Side-chain replacements in a minibinder against PyrR

The site on PyrR, a bifunctional pyr operon transcriptional regulator and uracil phosphoribosyltransferase from Gammaproteobacteria, poses a problem of mixed chemistry. It consists mostly of loops, where nonpolar side chains lie among charged groups and exposed backbone. A binder has to cover this surface while compensating the polar groups that it takes away from water.

Target sequence: MNLPAVDPLLDTLTGRVETMIDREGRDRCLLVGIHQGGAWLADLLHRRLGLPGEPGSLDIAFYRDDLGRGGLQSAVRPTRMPLDIDDRVIILVDDILYTGRTIRAALNEVFDYGRPAAVRLAVLLERPGRQLPIAADIAAQSIELPPGQRVKLRGPDPLHLVMEAFAP

Starting binder, a helical design of 84 residues: SESLEEIEEDAKEFLELLKQIKEKLDDIEKNNDATDEKLKEVKELMEKAAKILKTSGFPKDLSNKFYRAFNDLQKQYHRIKSSR

Computed backbone of the complex, before any changes:
Amino acid sequence: MNLPAVDPLLDTLTGRVETMIDREGRDRCLLVGIHQGGAWLADLLHRRLGLPGEPGSLDIAFYRDDLGRGGLQSAVRPTRMPLDIDDRVIILVDDILYTGRTIRAALNEVFDYGRPAAVRLAVLLERPGRQLPIAADIAAQSIELPPGQRVKLRGPDPLHLVMEAFAP
Amino acid sequence: SESLEEIEEDAKEFLELLKQIKEKLDDIEKNNDATDEKLKEVKELMEKAAKILKTSGFPKDLSNKFYRAFNDLQKQYHRIKSSR
């Protein structure tokens, strides 16, 4: 099983996000990356697209870890959101969309900071196995993995995909 | 000299702004009196604090702690504003 090369995926993602922000309004859109892979992608997209200001970022590891196995994860970057997101179009950026549970947590966090006019979802990869009624507006590619495997985005320099087995 | 002293002064100013923001937000919640005027005063303080976070050269660990504290106040502000 070969994972797709990241650079063509980034080009596809960039082009599709550009089309979206041109349609929605460049000054109205705000990229918000979900830590860590989504935040790396949002930073890269923001630079490639020449957007003003800075992208936002969300730390949602706390919501996952409080019910799980242990201590705080490596939440390397805190949530950073502009003071005024009301009536903006938020483009959430994540690396891999799988069950949708990460996106539900991100949506909860976004709405703690304001009332955007819309929230769109852009991901590098999507997988089957959705457990919530959540879909990406943009996915650079859909993939299927063998049972017991997961895909991770490593980075930030260089960005690359790795496939890992779940621990036995 | 000026770099270290500037960082220390920025941290002191930032923490004083957070204290003022929290006191005002807590008072608004206690009295249930979120007027447009009071919320504008808080937002102006939050803008000043956010500018310090953006422009200061705080060490990474300190910057992360400051963002977390600021984010809590941001959420409190939005909760109050949206509940009117």

All structures and binding changes here are computed predictions, and none is confirmed by measurement.

At the start, binder helix 2 meets target Leu83 and Asp84. Binder helix 3 runs along the target loop from Val76 to Asp86 and also reaches the patch around target Tyr113. Each variant is built on and compared with the working design, the best one so far.

1. K43L+N64Q+Y67L+Q74V has a large loss of binding as its predicted consequence. In the starting binder, Lys43 forms a salt bridge with target Asp84, and Asn64 and Tyr67 rest on target Pro78. Binder Gln74 hydrogen-bonds to the backbone of target Met81 and Pro82. The variant cannot be placed reliably on the target, so its contacts are unknown and no single replacement can be blamed. The starting sequence remains the working design.

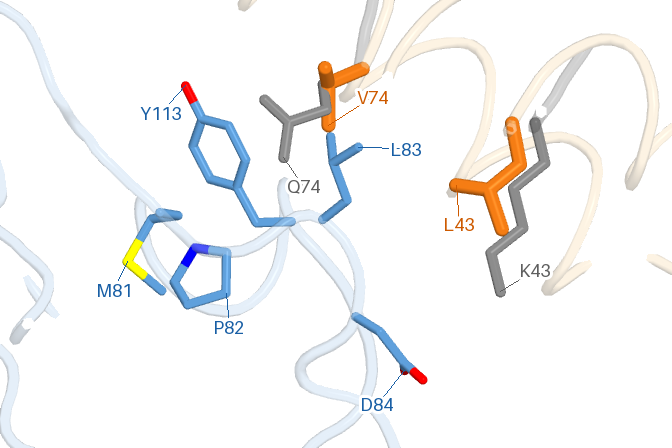
Binder replacements Q74V and K43L near target Met81, Pro82, Leu83, Asp84 and Tyr113, with old side chains gray, new ones orange and target residues blue. Dashes in these pictures mark polar contacts in a single prediction; the text goes by what most predictions agree on, which may be fewer bonds.

2. K60L+N71V appears, in the model, to impair binding severely. Beforehand, binder Lys60 lies against target Val76, while binder Asn71 hydrogen-bonds to the backbone of target Thr79 and touches target Tyr113. A valine side chain cannot make that bond, which may matter, but no trustworthy bound arrangement emerges to show it. Neither replacement is kept.

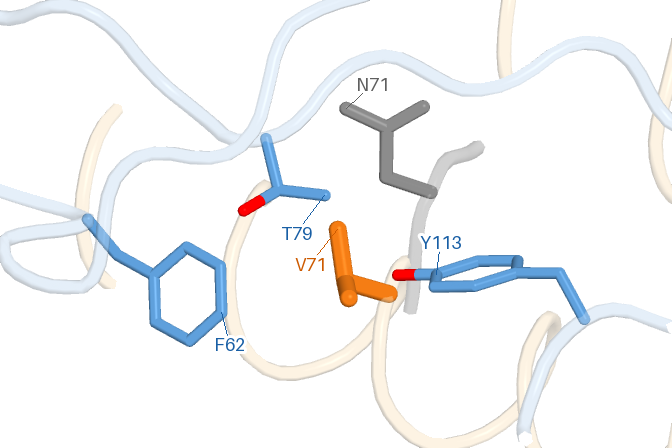
Binder replacement N71V beside target Phe62, Thr79 and Tyr113.

3. The E5A+E9A+N64D+Y67W variant is predicted to bind better. Binder positions 5 and 9, in helix 1, make no lasting target contact before or after. In helix 3, Asp64 keeps the contact with target Pro78, and Trp67 covers target Pro78 and Arg80 as tyrosine does. Binder Arg68 and Asn71 gain packing against target Pro78 and Thr79, respectively. The broader indole ring plausibly suits the proline ring and arginine side chain, though this variant does not isolate its share. All four replacements enter the working design.

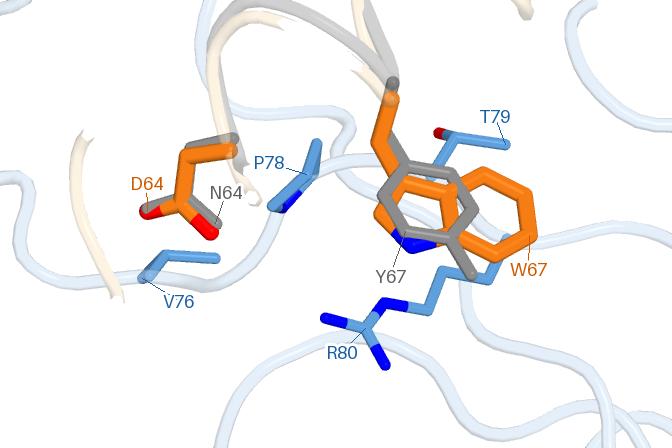
Binder replacements N64D and Y67W with target Val76, Pro78, Thr79 and Arg80.

4. Checked in silico, Q74F looks like an upgrade. In helix 3, Gln74 touches target Leu83 and Tyr113 and hydrogen-bonds to the backbone of target Met81. Phe74 gives up the bond but packs against all three, and against target Pro82. Filling this largely nonpolar spot with a ring seems worth more than the polar contact. Elsewhere, binder Lys75 loses its salt bridges to target Glu109 and Asp112. Binder Asp64 gains one to target Arg77, which also comes near the like charge of binder Lys60. Q74F is carried forward.

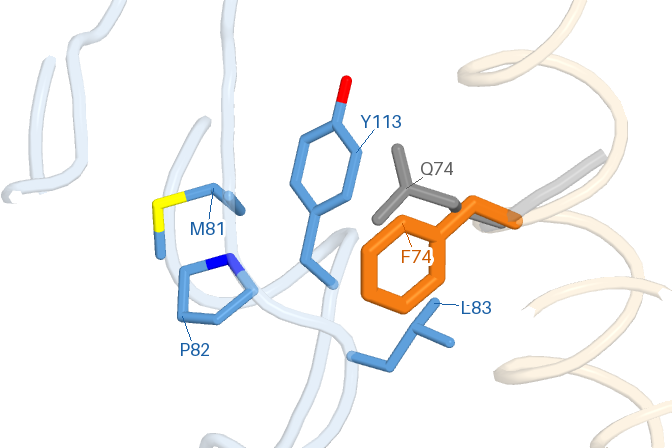
Binder replacement Q74F among target Met81, Pro82, Leu83 and Tyr113.

5. If the binder takes on F70R, its engagement with the target is expected to be greatly impaired. Phe70, in helix 3, lies against target Leu83, whereas Arg70 hydrogen-bonds to the backbone of target Met81. Binder Phe74 also loses its contact with that methionine. The likely cost is a charge where the leucine had a hydrophobic partner, and neither the new bond nor the restored salt bridges of binder Lys75 make up for it. Phe70 stays.

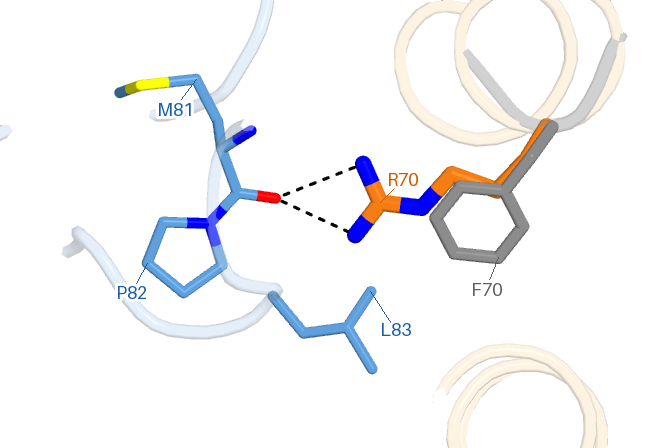
Binder replacement F70R next to target Met81, Pro82 and Leu83.

6. For M46I+W67Y, the computed effect on complex formation is a loss. Binder Ile46 still meets target Leu83 from helix 2, and binder Tyr67 still meets target Pro78 and Arg80. However, binder Phe74 loses target Met81 and Pro82, even as binder Ala50 and Lys75 gain contacts. A branched side chain at 46 or a smaller ring at 67 may shift how the helices sit. The working design is unchanged.

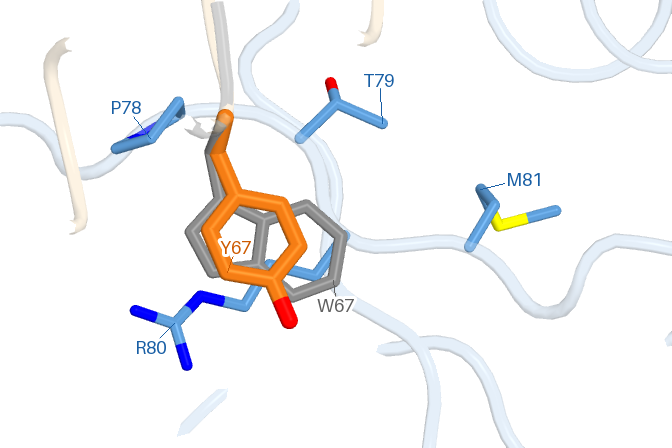
Binder replacement W67Y with target Pro78, Thr79, Arg80 and Met81.

7. K19A+A50M appears to improve modelled binding. Binder position 19, in helix 1, has no persistent target contact as either residue. In helix 2, Ala50 has none either, but Met50 reaches target Leu83, joining binder Met46, Glu47, Phe70 and Phe74 around it. Fuller burial of the leucine is a reasonable explanation, although A50M is not tested alone. Both replacements join the working design.

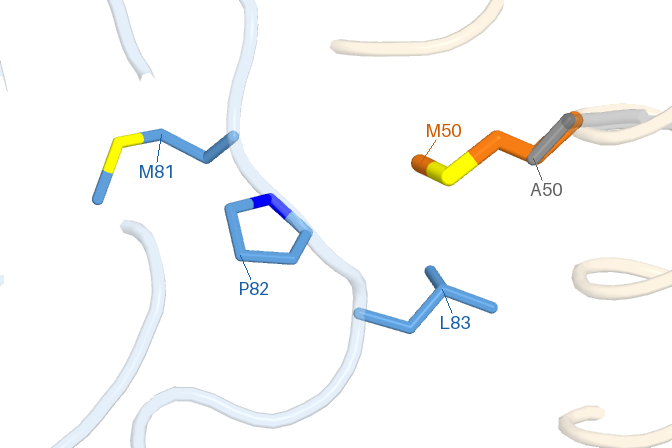
Binder replacement A50M near target Met81, Pro82 and Leu83.

8. The H78R variant binds about equally, according to the prediction. Both side chains lie against target Asp112, Tyr113 and Gly114 from helix 3. Arginine drops the histidine's hydrogen bond to the backbone of target Phe111 and pairs with target Asp86, while binder Lys81 loses its own bridge to that aspartate. The gain and losses seem to cancel, and His78 is retained.

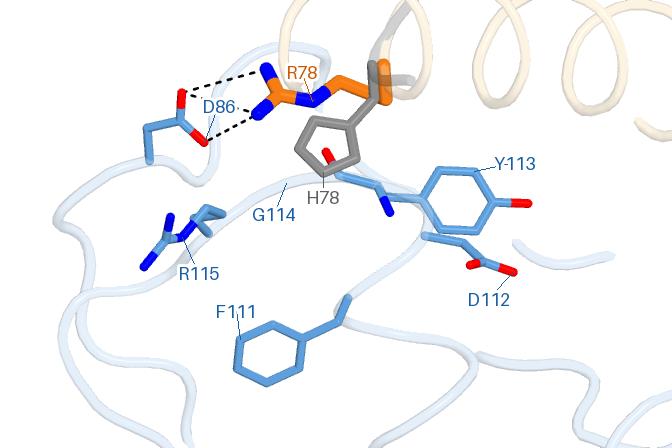
Binder replacement H78R with target Asp86 and the stretch from Phe111 to Arg115.

9. Evaluated computationally, S3K+P59S+F74Q+H78Y looks like a downgrade. Binder loop positions 3 and 59 have no regular target contact in either form. Gln74 recovers the backbone bond to target Met81 but lacks the ring's packing on target Met81 and Pro82. Tyr78 keeps target Tyr113 and Gly114 while losing Asp112 and the bond to Phe111. Contacts regained by binder Asn71 and Lys75 do not compensate. The result agrees with variant 4, though H78Y may contribute, and none of the four is kept.

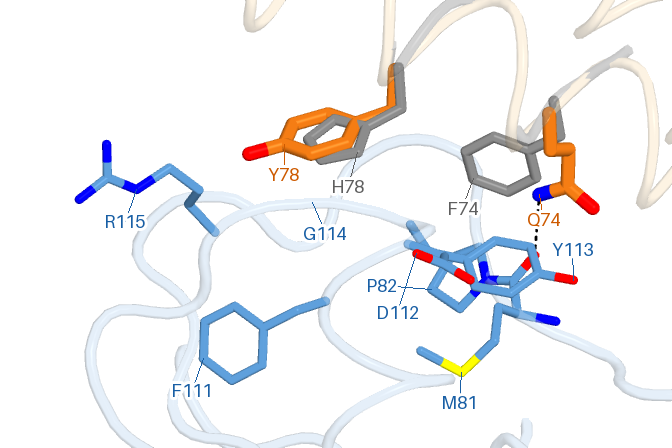
Binder replacements H78Y and F74Q near target Met81, Pro82 and Phe111 through Arg115.

10. With W67R, the binder's predicted engagement falls sharply. Arg67 touches target Pro78 and Arg80 just as Trp67 does, so the contacts alone do not explain the drop. Presumably a flexible cation is a poor substitute for a broad aromatic face, especially beside the positive charge of target Arg80. Trp67 stays.

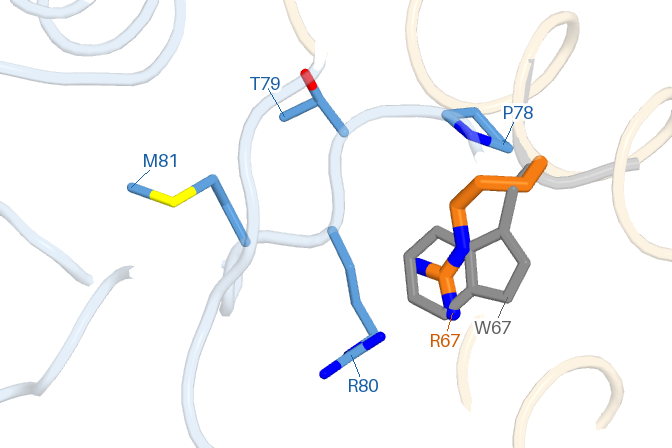
Binder replacement W67R beside target Pro78, Thr79, Arg80 and Met81.

11. S63K+W67Y+F74Q+H78Y brings a large computed loss of binding. Binder position 63, in helix 3, only grazes target Arg80 as serine or lysine. Tyr67 keeps the tryptophan's partners, Gln74 exchanges packing on target Met81 and Pro82 for backbone hydrogen bonds, and Tyr78 again loses target Phe111 and Asp112. Binder Asp64 parts from target Arg77, while binder Lys75 regains its salt bridges. Several costs may be adding up, and the variant is set aside.

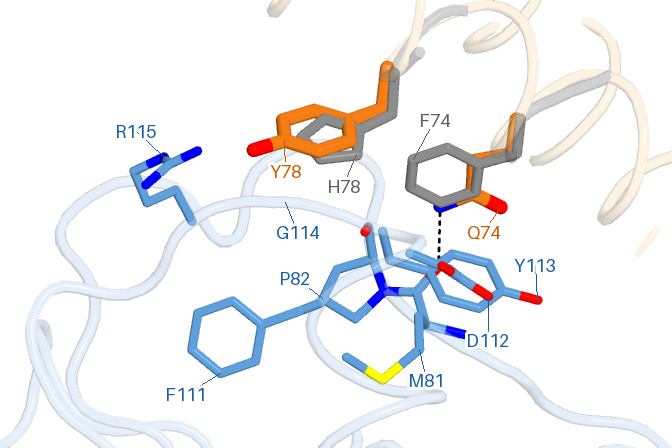
Binder replacements H78Y and F74Q with target Met81, Pro82, Phe111, Asp112 and Tyr113.

12. E47T appears to have no real effect on predicted binding. In helix 2, Glu47 leans on target Leu83, which the shorter Thr47 scarcely reaches. This contact seems dispensable, perhaps because other binder side chains already surround the leucine. The working design keeps Glu47.

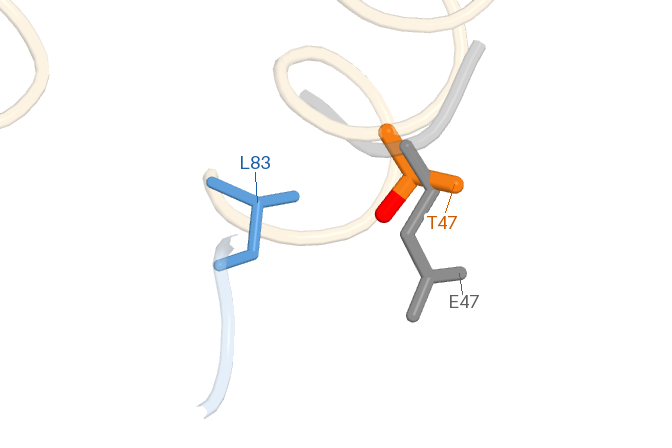
Binder replacement E47T near target Leu83.

13. The K60T+W67Q+K75Y+K81H variant is expected to bind far worse. These helix 3 replacements remove the indole over target Pro78 and Arg80, along with three lysines: Lys60 against target Arg77, Lys75 against target Asp112 and Tyr113, and Lys81 paired with target Asp86. The modelled complex is too uncertain to read new contacts from or to divide the loss among the four. None is adopted.

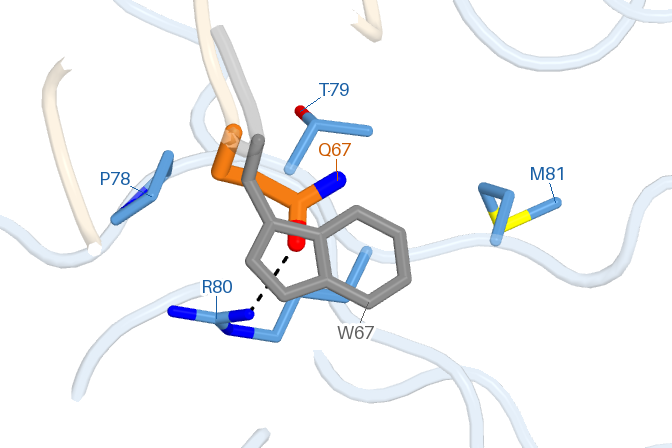
Binder replacement W67Q with target Pro78, Thr79, Arg80 and Met81.

14. In silico, E23A looks like a wash. Neither glutamate nor alanine at this helix 1 position holds a contact with the target, which fits the neutral result. Glu23 remains.

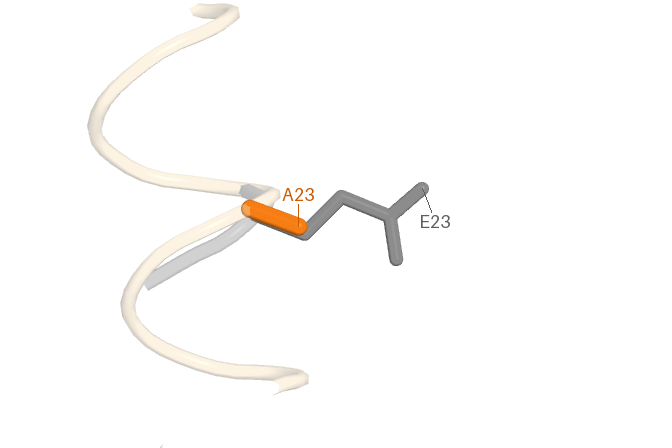
Binder replacement E23A, with no target residue close enough to be drawn.

15. If the binder takes on M46S+F74W, its modelled engagement is badly impaired. Ser46 hardly reaches target Leu83, where Met46 packs. Trp74 keeps target Leu83 and Tyr113 but loses Met81 and Pro82. Binder Lys60 and Asp64 separate from target Arg77, while binder Lys75 and His78 gain polar contacts. Serine may leave the leucine exposed, and tryptophan may be too bulky for this spot, but the two effects cannot be separated. Both replacements are dropped.

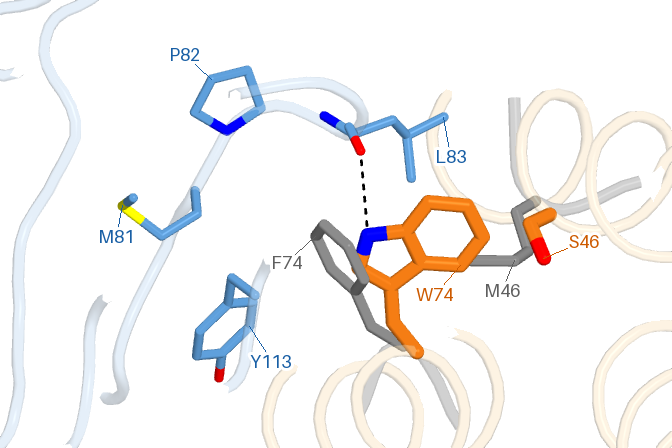
Binder replacements F74W and M46S among target Met81, Pro82, Leu83 and Tyr113.

16. For W67Q+K81R, the predicted consequence is a loss of binding. Binder Arg81 preserves the lysine's salt bridge to target Asp86, and binder Gln67 still touches target Pro78 and Arg80. With the partners unchanged, the cause has to be inferred. Loss of the large aromatic surface would fit the other variants at position 67. The working design stands.

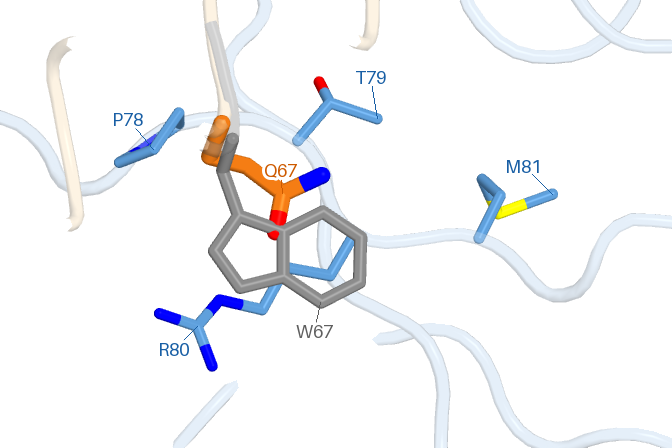
Binder replacement W67Q alongside target Pro78, Thr79, Arg80 and Met81.

The best design overall is variant 7, which carries E5A+E9A+K19A+A50M+N64D+Y67W+Q74F relative to the start. It is predicted to bind far better than the starting binder, and its interface is modelled with confidence.

Final sequence: SESLAEIEADAKEFLELLAQIKEKLDDIEKNNDATDEKLKEVKELMEKAMKILKTSGFPKDLSDKFWRAFNDLFKQYHRIKSSR

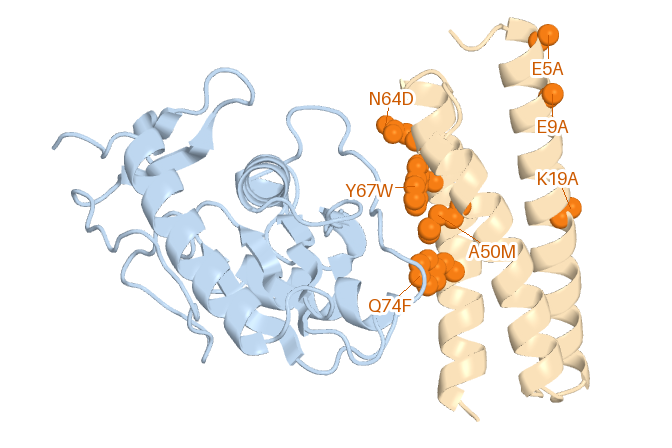
The whole final complex, with the target pale blue, the binder pale orange and side chains that differ from the start as orange spheres.

For this target, the predictions favor nonpolar cover in two places. Target Leu83 is enclosed by binder Met46, Met50, Phe70 and Phe74, with the last also spanning target Met81, Pro82 and Tyr113. Target Pro78 and Arg80 take a broad aromatic face from binder Trp67. Single replacements support the rings at 67, 70 and 74, whereas the evidence for the methionines comes from combined changes.

The favored design surrounds these patches with polar contacts whose individual worth is less certain. Binder Arg68, Asn71 and His78 hydrogen-bond to target backbone, and binder Lys43, Asp64 and Lys81 pair with target Asp84, Arg77 and Asp86, respectively. The binder tolerates alanine at 23, threonine at 47 and arginine at 78. The predictions argue against arginine at 67 or 70 and glutamine at 74, and they disfavor the tested combinations that shrink Trp67 or replace Met46. At this site they favor keeping well-fitted hydrophobic packing over trading it for an extra hydrogen bond or salt bridge.